Reading a Nanobody Interface, One Substitution at a Time

Our target today is the variable lymphocyte receptor B cassette from the sea lamprey, Petromyzon marinus, and our binder is a nanobody. Residues in both are numbered sequentially along the chains shown.

Target sequence: SCSVFYGFQRTNCEAKGLSSVPSEIPDNTQWLNLNSNRMESLPEGVFDRVVPHSLALYDNQLSALPAGVFDRLINLKELYFSNNQLTSLPAGCFDKLTKLMTLHLSSKQLTDLPEGGFDRLVNLQHLGLCCMKLTELPSGAFDKLTRLKQLGLDQN

Starting nanobody, our first reference: QVQLVESGGGLVQAGGSLRLSCAASGFTGKIETMGWYRQAPGKEREFVAAILRRIDFSYYADSVKGRFTISRDNAKNTVYLQMNSLKPEDTAVYYCAVGLFPSWDEEEGYDYWGQGTQVTVSS

A model of the two together, with the target as the first chain:
Amino acid sequence: SCSVFYGFQRTNCEAKGLSSVPSEIPDNTQWLNLNSNRMESLPEGVFDRVVPHSLALYDNQLSALPAGVFDRLINLKELYFSNNQLTSLPAGCFDKLTKLMTLHLSSKQLTDLPEGGFDRLVNLQHLGLCCMKLTELPSGAFDKLTRLKQLGLDQN
Amino acid sequence: QVQLVESGGGLVQAGGSLRLSCAASGFTGKIETMGWYRQAPGKEREFVAAILRRIDFSYYADSVKGRFTISRDNAKNTVYLQMNSLKPEDTAVYYCAVGLFPSWDEEEGYDYWGQGTQVTVSS
């Protein structure tokens, strides 16, 4: 049901009513669009086989992320998972994403960011954190983001 | 059949302004990313700007930030590039590109490309 483009490097699963990540995604997928589905969770190890450098999960119903869910995505440059239902982020969930240039997240249920949660994102240029219920930011939350060009806290 | 048609290029003196347009037709899906690239003679094609559908978020190359503004009209599947304070170094063929994925700085992330429009900035 997902569309595959240009020799299986781009896989579009947008708006397919999915409750889970399909097993039929080609192994060499580099751009994976899972936007606008019905996913409430991600299984542990879901990205062990498919390791894209652009991953989009906007407009799902994710309430939590498994520990280490992104750890294999060491070449990830773009991560988009805004408009979910996250209440927290696992400690160190972004720690392996040292090539990440763009991170967009928002969740109306998320009240805190983990201490040091962005410290390893040394190549990050764009960080979108709109529409959250943050009560305070961890001290020095953005201090390591020396390449940051744009920080969106309410850009909607 | 998908087509991207750029317009608005031309000759302008340094310090001037131009507005490029790119209309996408024949497209059956929703366009997630619309972007502009440029290629000067003897150089590789380089990223200029991109805009995403969902987050209304714009990205710019360092060389154009503050001078160029990208925008899009989703009803017309059209992307625009307002280029102010033009410099001779901005002289290039400008290409629009569109994609179904939120990818902004990599050419392989775009699905369709225009034929290009020439911008020439004289000193």

Everything you will hear about structure or binding is computed: a model generates each interface, a score predicts the effect on binding, and nothing here is a laboratory measurement.

Let us begin in CDR3 with Leu100Ser. In the reference, the binder's Leu100 packs its side chain on the target's Phe5, while its backbone hydrogen-bonds to the target's Asn33. This substitution is predicted to be neutral, so the reference stays as it is. Ser100 keeps the backbone bond to Asn33 but no longer packs on Phe5. Serine is small and polar, so losing that contact is no surprise; the lack of a penalty suggests that the contact contributes little.

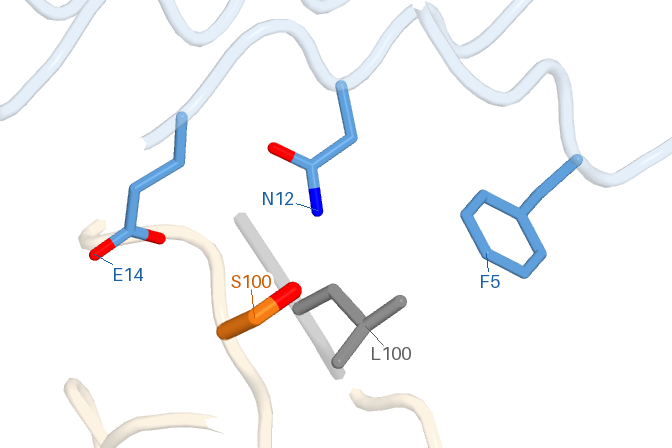
Close-up of Leu100Ser with the old side chain in gray, the new one in orange and the target's residues, Phe5, Asn12 and Glu14, in blue. In every panel, a dashed line is a polar contact in that particular model; the text follows the consensus of the predictions, so the two can differ.

The next mutant carries Asp105Tyr, also in CDR3. The binder's Asp105 sits close to the target's Glu78, and both are negatively charged. The mutant is superior by the score and becomes the new reference. Tyr105 packs on the target's Lys77 and Glu78, and the binder's Phe57 gains contacts with Leu127, Gly128 and Gly152. A likely reason is that a neutral aromatic ring removes the repulsion between like charges and adds contact surface.

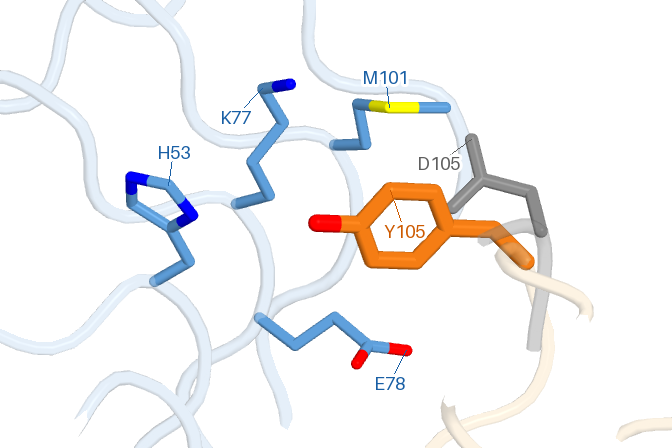
Close-up of Asp105Tyr, with the target's His53, Lys77, Glu78 and Met101.

Now to CDR2 and Arg53Trp. Arg53 forms a salt bridge with the target's Glu14. The substitution is predicted to be tolerated, with no real change in rank, and the reference is kept. Trp53 makes no steady contact with the target, so an ion pair has gone and nothing at this position replaces it. The binder's Glu32 does pick up a hydrogen bond to the target's Asn35, and small gains like this one may offset the loss.

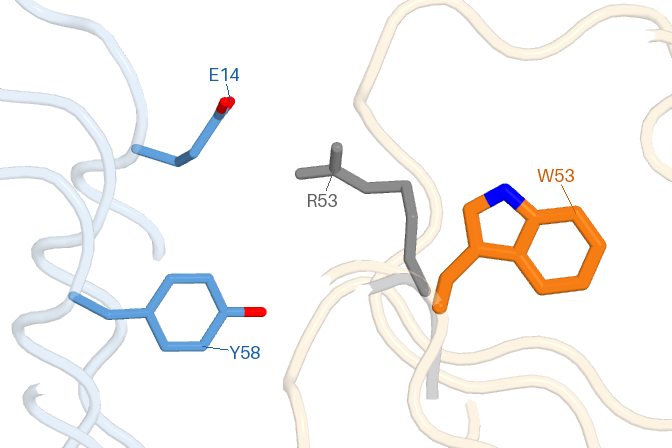
Close-up of Arg53Trp, with the target's Glu14 and Tyr58.

The next mutant pairs Ser58Thr in CDR2 with Phe101Asp in CDR3. Ser58 offers a backbone hydrogen bond to the target's Gln150. Phe101 packs on Arg10, Thr11, Asn12, Trp31 and Asn33. Together the two changes are predicted to be neutral, and neither is carried forward. Thr58 keeps the backbone bond. Asp101 gives up most of the packing, but it gains a salt bridge with Arg10 and hydrogen bonds to Asn12 and Asn33. Charge and polarity appear to stand in for the lost aromatic surface, though the pair cannot tell us what each change does alone.

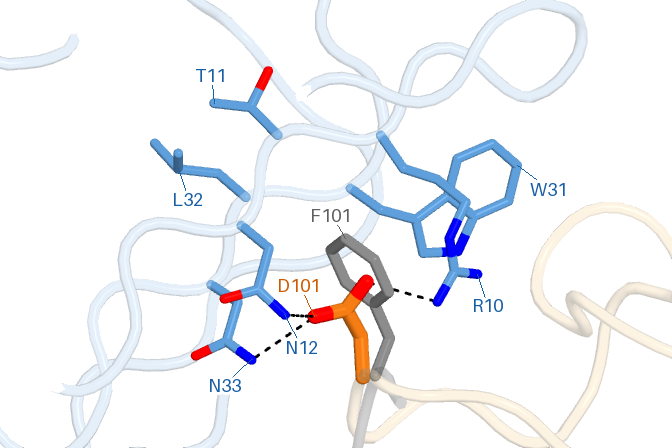
Close-up of Phe101Asp, with the target's Arg10, Thr11, Asn12, Trp31, Leu32 and Asn33.

Tyr59Asn and Glu106Phe come next, in CDR2 and CDR3. Tyr59 hydrogen-bonds to the target's His104 and packs on His126, whereas Glu106 makes only marginal contact with Trp31 and Lys77. The double mutant is inferior by the score, and the reference stands. Asn59 still reaches His126, now with a hydrogen bond as well, but loses His104. Phe106 packs on Lys77. One plausible factor is that asparagine offers less surface than tyrosine, but the two substitutions are not separated.

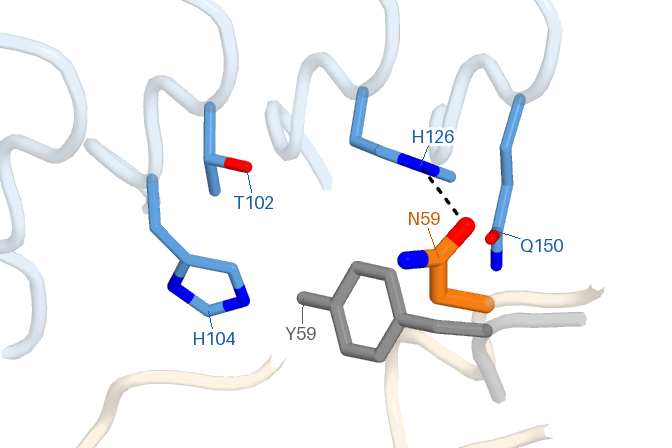
Close-up of Tyr59Asn, with the target's Thr102, His104, His126 and Gln150.

In CDR1 we try Glu32Phe. Glu32 lies near the target's Glu14, another pairing of like charges, but it also hydrogen-bonds to Tyr58. This substitution is expected to hurt, and it is not kept. Phe32 turns to the target's Ala56 and Tyr80 and packs there, while the binder's Arg53 loses its salt bridge with Glu14. Phenylalanine does relieve the repulsion, but its side chain cannot form a hydrogen bond, which may be why the exchange does not pay.

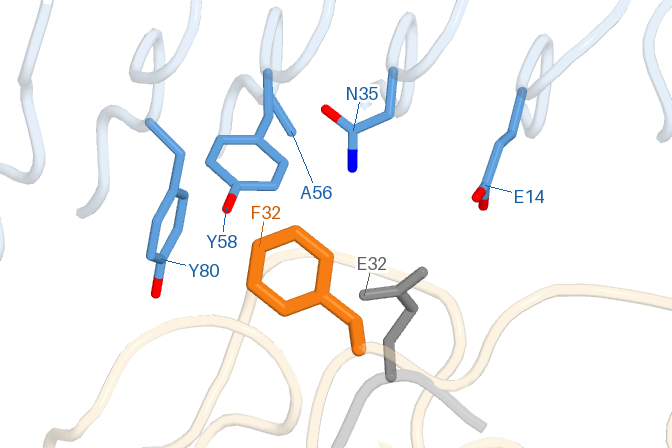
Close-up of Glu32Phe, with the target's Glu14, Asn35, Ala56, Tyr58 and Tyr80.

Back in CDR2, Ile55His replaces a greasy side chain that packs on the target's Tyr80 and His104. The mutant is predicted to be neutral, and the reference is unchanged. His55 holds no steady contact with the target, while the backbone of the binder's Leu100 gains a hydrogen bond to Asn33. The isoleucine contacts therefore look modest in value, at least when a polar side chain of moderate size takes their place.

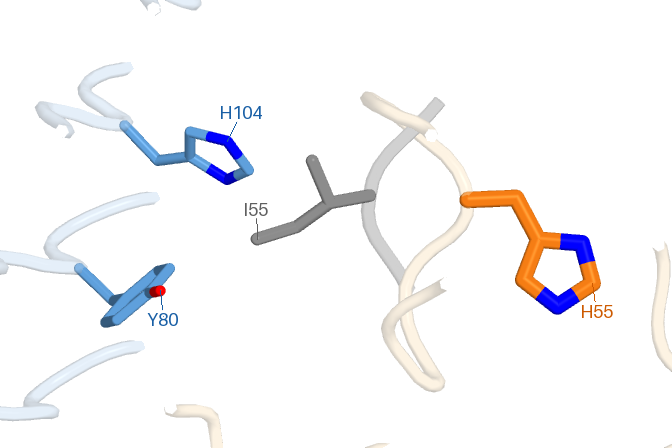
Close-up of Ile55His, with the target's Tyr80 and His104.

The next mutant combines Glu32His and Arg54Lys. We have met Glu32, close to Glu14 and bonded to Tyr58. Arg54, in CDR2, packs on Tyr58 and Asp59 and forms a salt bridge with Asp59. The pair is predicted to be advantageous, and both substitutions enter the new reference. His32 now hydrogen-bonds to Glu14, and Lys54 keeps both the salt bridge and the contact with Tyr58. Arg53 again loses its bond to Glu14, this time without harm to the overall rank. Exchanging an acid for a polar residue that can bond to Glu14 is a reasonable explanation, but the credit belongs to the pair.

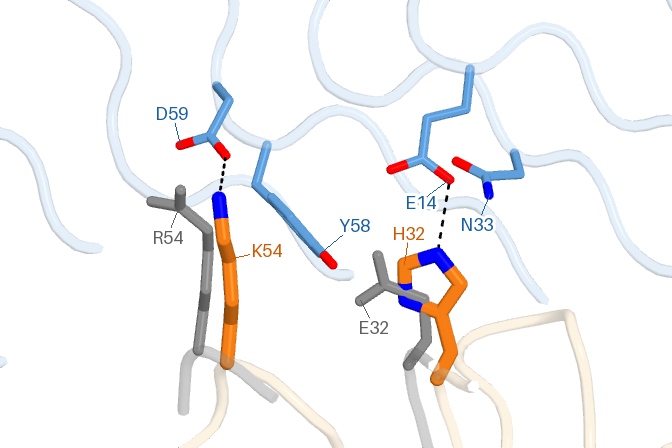
Close-up of Arg54Lys and Glu32His, with the target's Glu14, Asn33, Tyr58 and Asp59.

Gly109Ile takes us to the far end of CDR3. Gly109, with no side chain to offer, makes only slight contact with the target's Arg10 and Trp31. The substitution is predicted to be beneficial and is carried forward. Ile109 packs on both residues, and the neighboring Glu108 now packs on Trp31 too. The simplest inference is that a hydrophobic side chain supplies surface that glycine lacks.

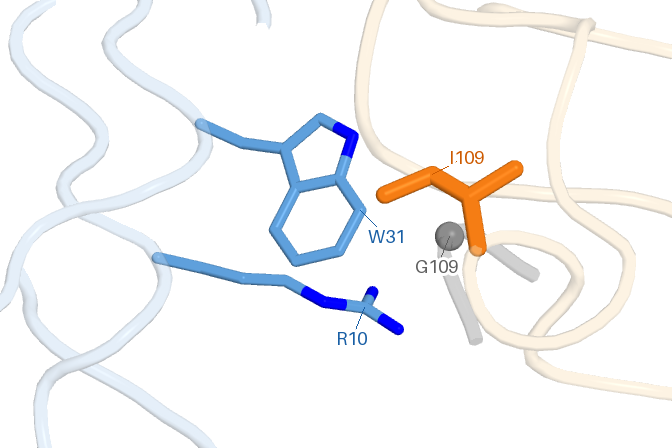
Close-up of Gly109Ile, with the target's Arg10 and Trp31.

Staying in CDR3, the next mutant joins Ser103Tyr and Tyr105Ile. Ser103 hydrogen-bonds to the target's Trp31 and Glu78; Tyr105 packs on Lys77 and Glu78. The double mutant is superior by the score, and it becomes the reference. Tyr103 packs on Trp31, Ser54, Leu55, Ala56, Glu78 and Tyr80, and its side chain hydrogen-bonds to the backbone of Leu32, Ser54 and Ala56. Ile105 keeps its two neighbors, adds Met101, and forms a backbone bond to Glu78. Tyrosine's mix of aromatic surface and polar hydroxyl probably suits this patch, although the gain cannot be divided between the two positions.

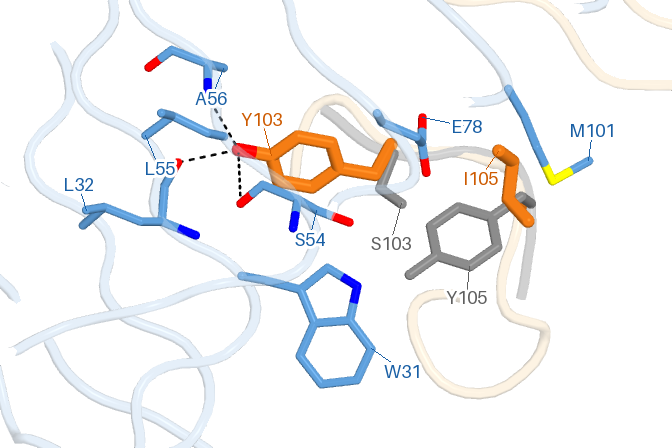
Close-up of Ser103Tyr and Tyr105Ile, with the target's Trp31, Leu32, Ser54, Leu55, Ala56, Glu78 and Met101.

Consider Glu108Phe. In the reference, Glu108 packs on the target's Trp31, and its backbone hydrogen-bonds to Arg10. The substitution is predicted to be severely damaging, and the reference holds. The model does not settle on a placement we can trust, so there are no new contacts to interpret. A bulky hydrophobic ring in place of a charged side chain may disturb this crowded stretch, but the contacts cannot confirm it.

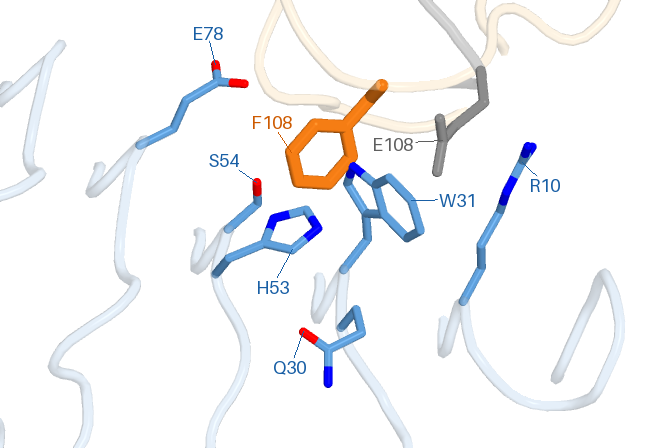
Close-up of Glu108Phe, the variant laid onto the earlier design's pose, with the target's Arg10, Gln30, Trp31, His53, Ser54 and Glu78.

Phe101Trp and Pro102Ser arrive together. Phe101 now packs on the target's Phe5, Arg10, Thr11, Asn12 and Asn33, and Pro102 packs on Asn33. The pair is predicted to be strongly deleterious and is dropped. Once more the modelled interface is too uncertain to read. Tryptophan is larger than phenylalanine and serine is smaller and more polar than proline, so either change could upset the packing, and we cannot say which does.

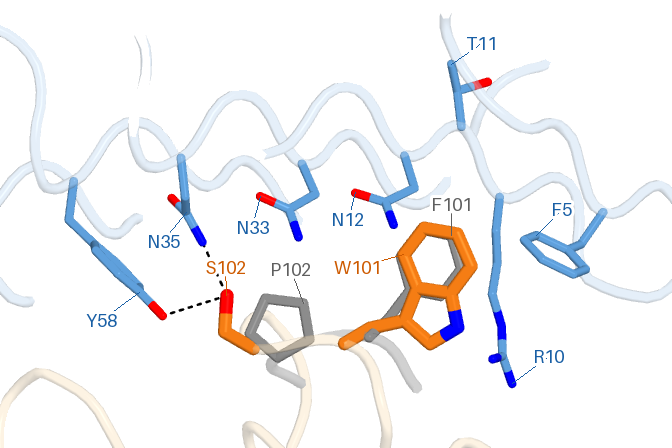
Close-up of Phe101Trp and Pro102Ser, with the target's Phe5, Arg10, Thr11, Asn12, Asn33, Asn35 and Tyr58.

Lys30Arg and Ile109Val look like gentle exchanges. Lys30, in CDR1, forms a salt bridge with the target's Glu14, and Ile109 packs on Arg10 and Trp31. Yet the mutant is far inferior by the score, and the reference remains. Arg30 has little contact with Glu14 despite keeping the positive charge, and Val109 retains Trp31 but not Arg10. Valine's smaller side chain may account for that last loss. Still, these contacts seem too few to explain so large a drop, and the two effects are not isolated.

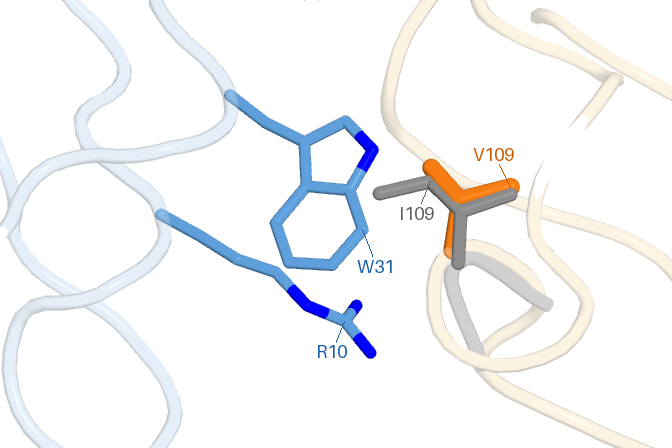
Close-up of Ile109Val, with the target's Arg10 and Trp31.

We return to position 55 with Ile55Tyr. Ile55 is still packing on the target's Tyr80 and His104. This substitution is predicted to be deleterious, and the isoleucine stays. Tyr55 moves to other partners, packing on Tyr58 and hydrogen-bonding to Asp59 and Asn83. Meanwhile Lys30 loses its salt bridge with Glu14, and Phe57 loses contact with His126 and Leu127. The larger tyrosine seems to gain its new bonds at the expense of its neighbors.

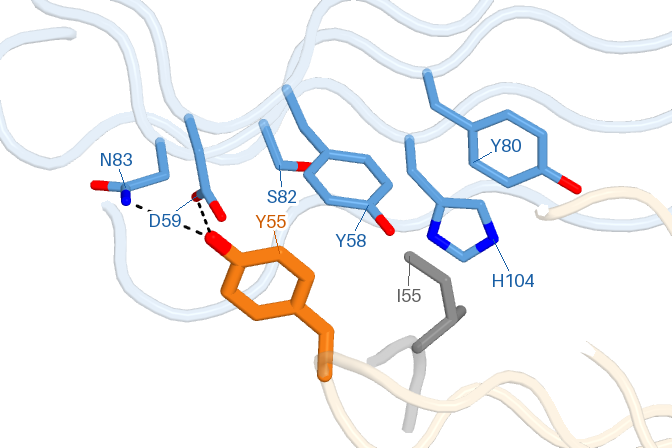
Close-up of Ile55Tyr, with the target's Tyr58, Asp59, Tyr80, Ser82, Asn83 and His104.

Finally, take Tyr59Leu with Phe101Thr. Tyr59 hydrogen-bonds to the target's His104 and packs on His126; Phe101 packs on Phe5, Arg10, Thr11, Asn12 and Asn33. The double mutant is expected to hurt badly, and neither change is kept. No trustworthy placement emerges, so the contacts offer no direct explanation. Both aromatic rings are gone, and leucine cannot hydrogen-bond through its side chain, which fits the result without assigning blame to one position.

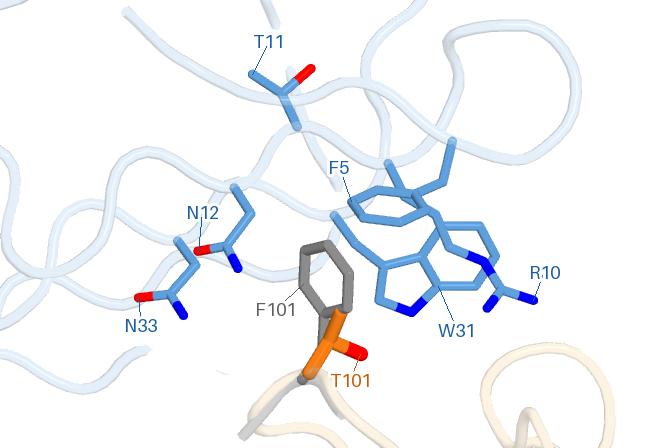
Close-up of Phe101Thr, the variant laid onto the earlier design's pose, with the target's Phe5, Arg10, Thr11, Asn12, Trp31 and Asn33.

The best design is therefore the reference that carries Glu32His, Arg54Lys, Ser103Tyr, Asp105Ile and Gly109Ile relative to the start, and it is predicted to be far better than that start.

Final nanobody: QVQLVESGGGLVQAGGSLRLSCAASGFTGKIHTMGWYRQAPGKEREFVAAILRKIDFSYYADSVKGRFTISRDNAKNTVYLQMNSLKPEDTAVYYCAVGLFPYWIEEEIYDYWGQGTQVTVSS

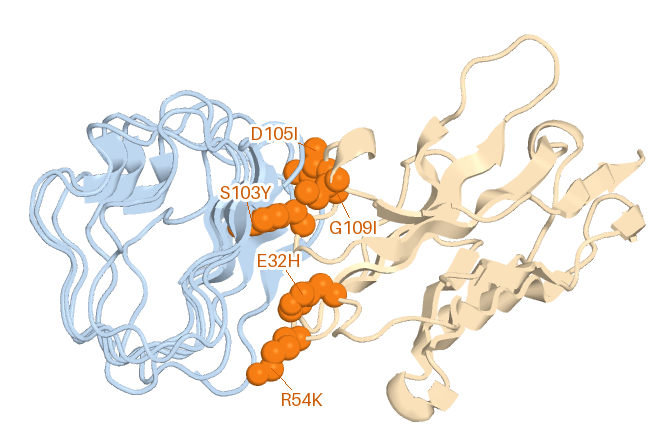
The whole final complex, with the target in pale blue, the binder in pale orange, and the side chains that differ from the start as orange spheres.

So what does this target want from a binder? The predictions favor a CDR3 that covers the strand surface around Trp31, Ala56 and Glu78. Position 103 does well with tyrosine, which can both pack and hydrogen-bond. Position 105 wants a neutral side chain with some surface, tyrosine or isoleucine, rather than an acid beside Glu78. Position 109 favors isoleucine over glycine; valine fares badly, but only in company with Lys30Arg. Keep Glu108, since phenylalanine there is predicted to be very costly.

Near the target's acidic residues, Glu14 and Asp59, the predictions favor basic or polar partners: lysine at position 30, histidine at 32 and lysine at 54, with the caution that each was tested alongside another change. Phenylalanine at 32 is a poor choice, and the Arg53 salt bridge appears dispensable.

Around His104 and His126, keep Tyr59, because both replacements sit in mutants that lose ground. Position 55 tolerates histidine but not tyrosine. Phe101 is the safe choice at its position: aspartate passes in one pair, while tryptophan and threonine each appear in pairs that fail badly. Above all, avoid placing like charges together, and do not assume that a larger side chain, or even a conservative swap, will fit.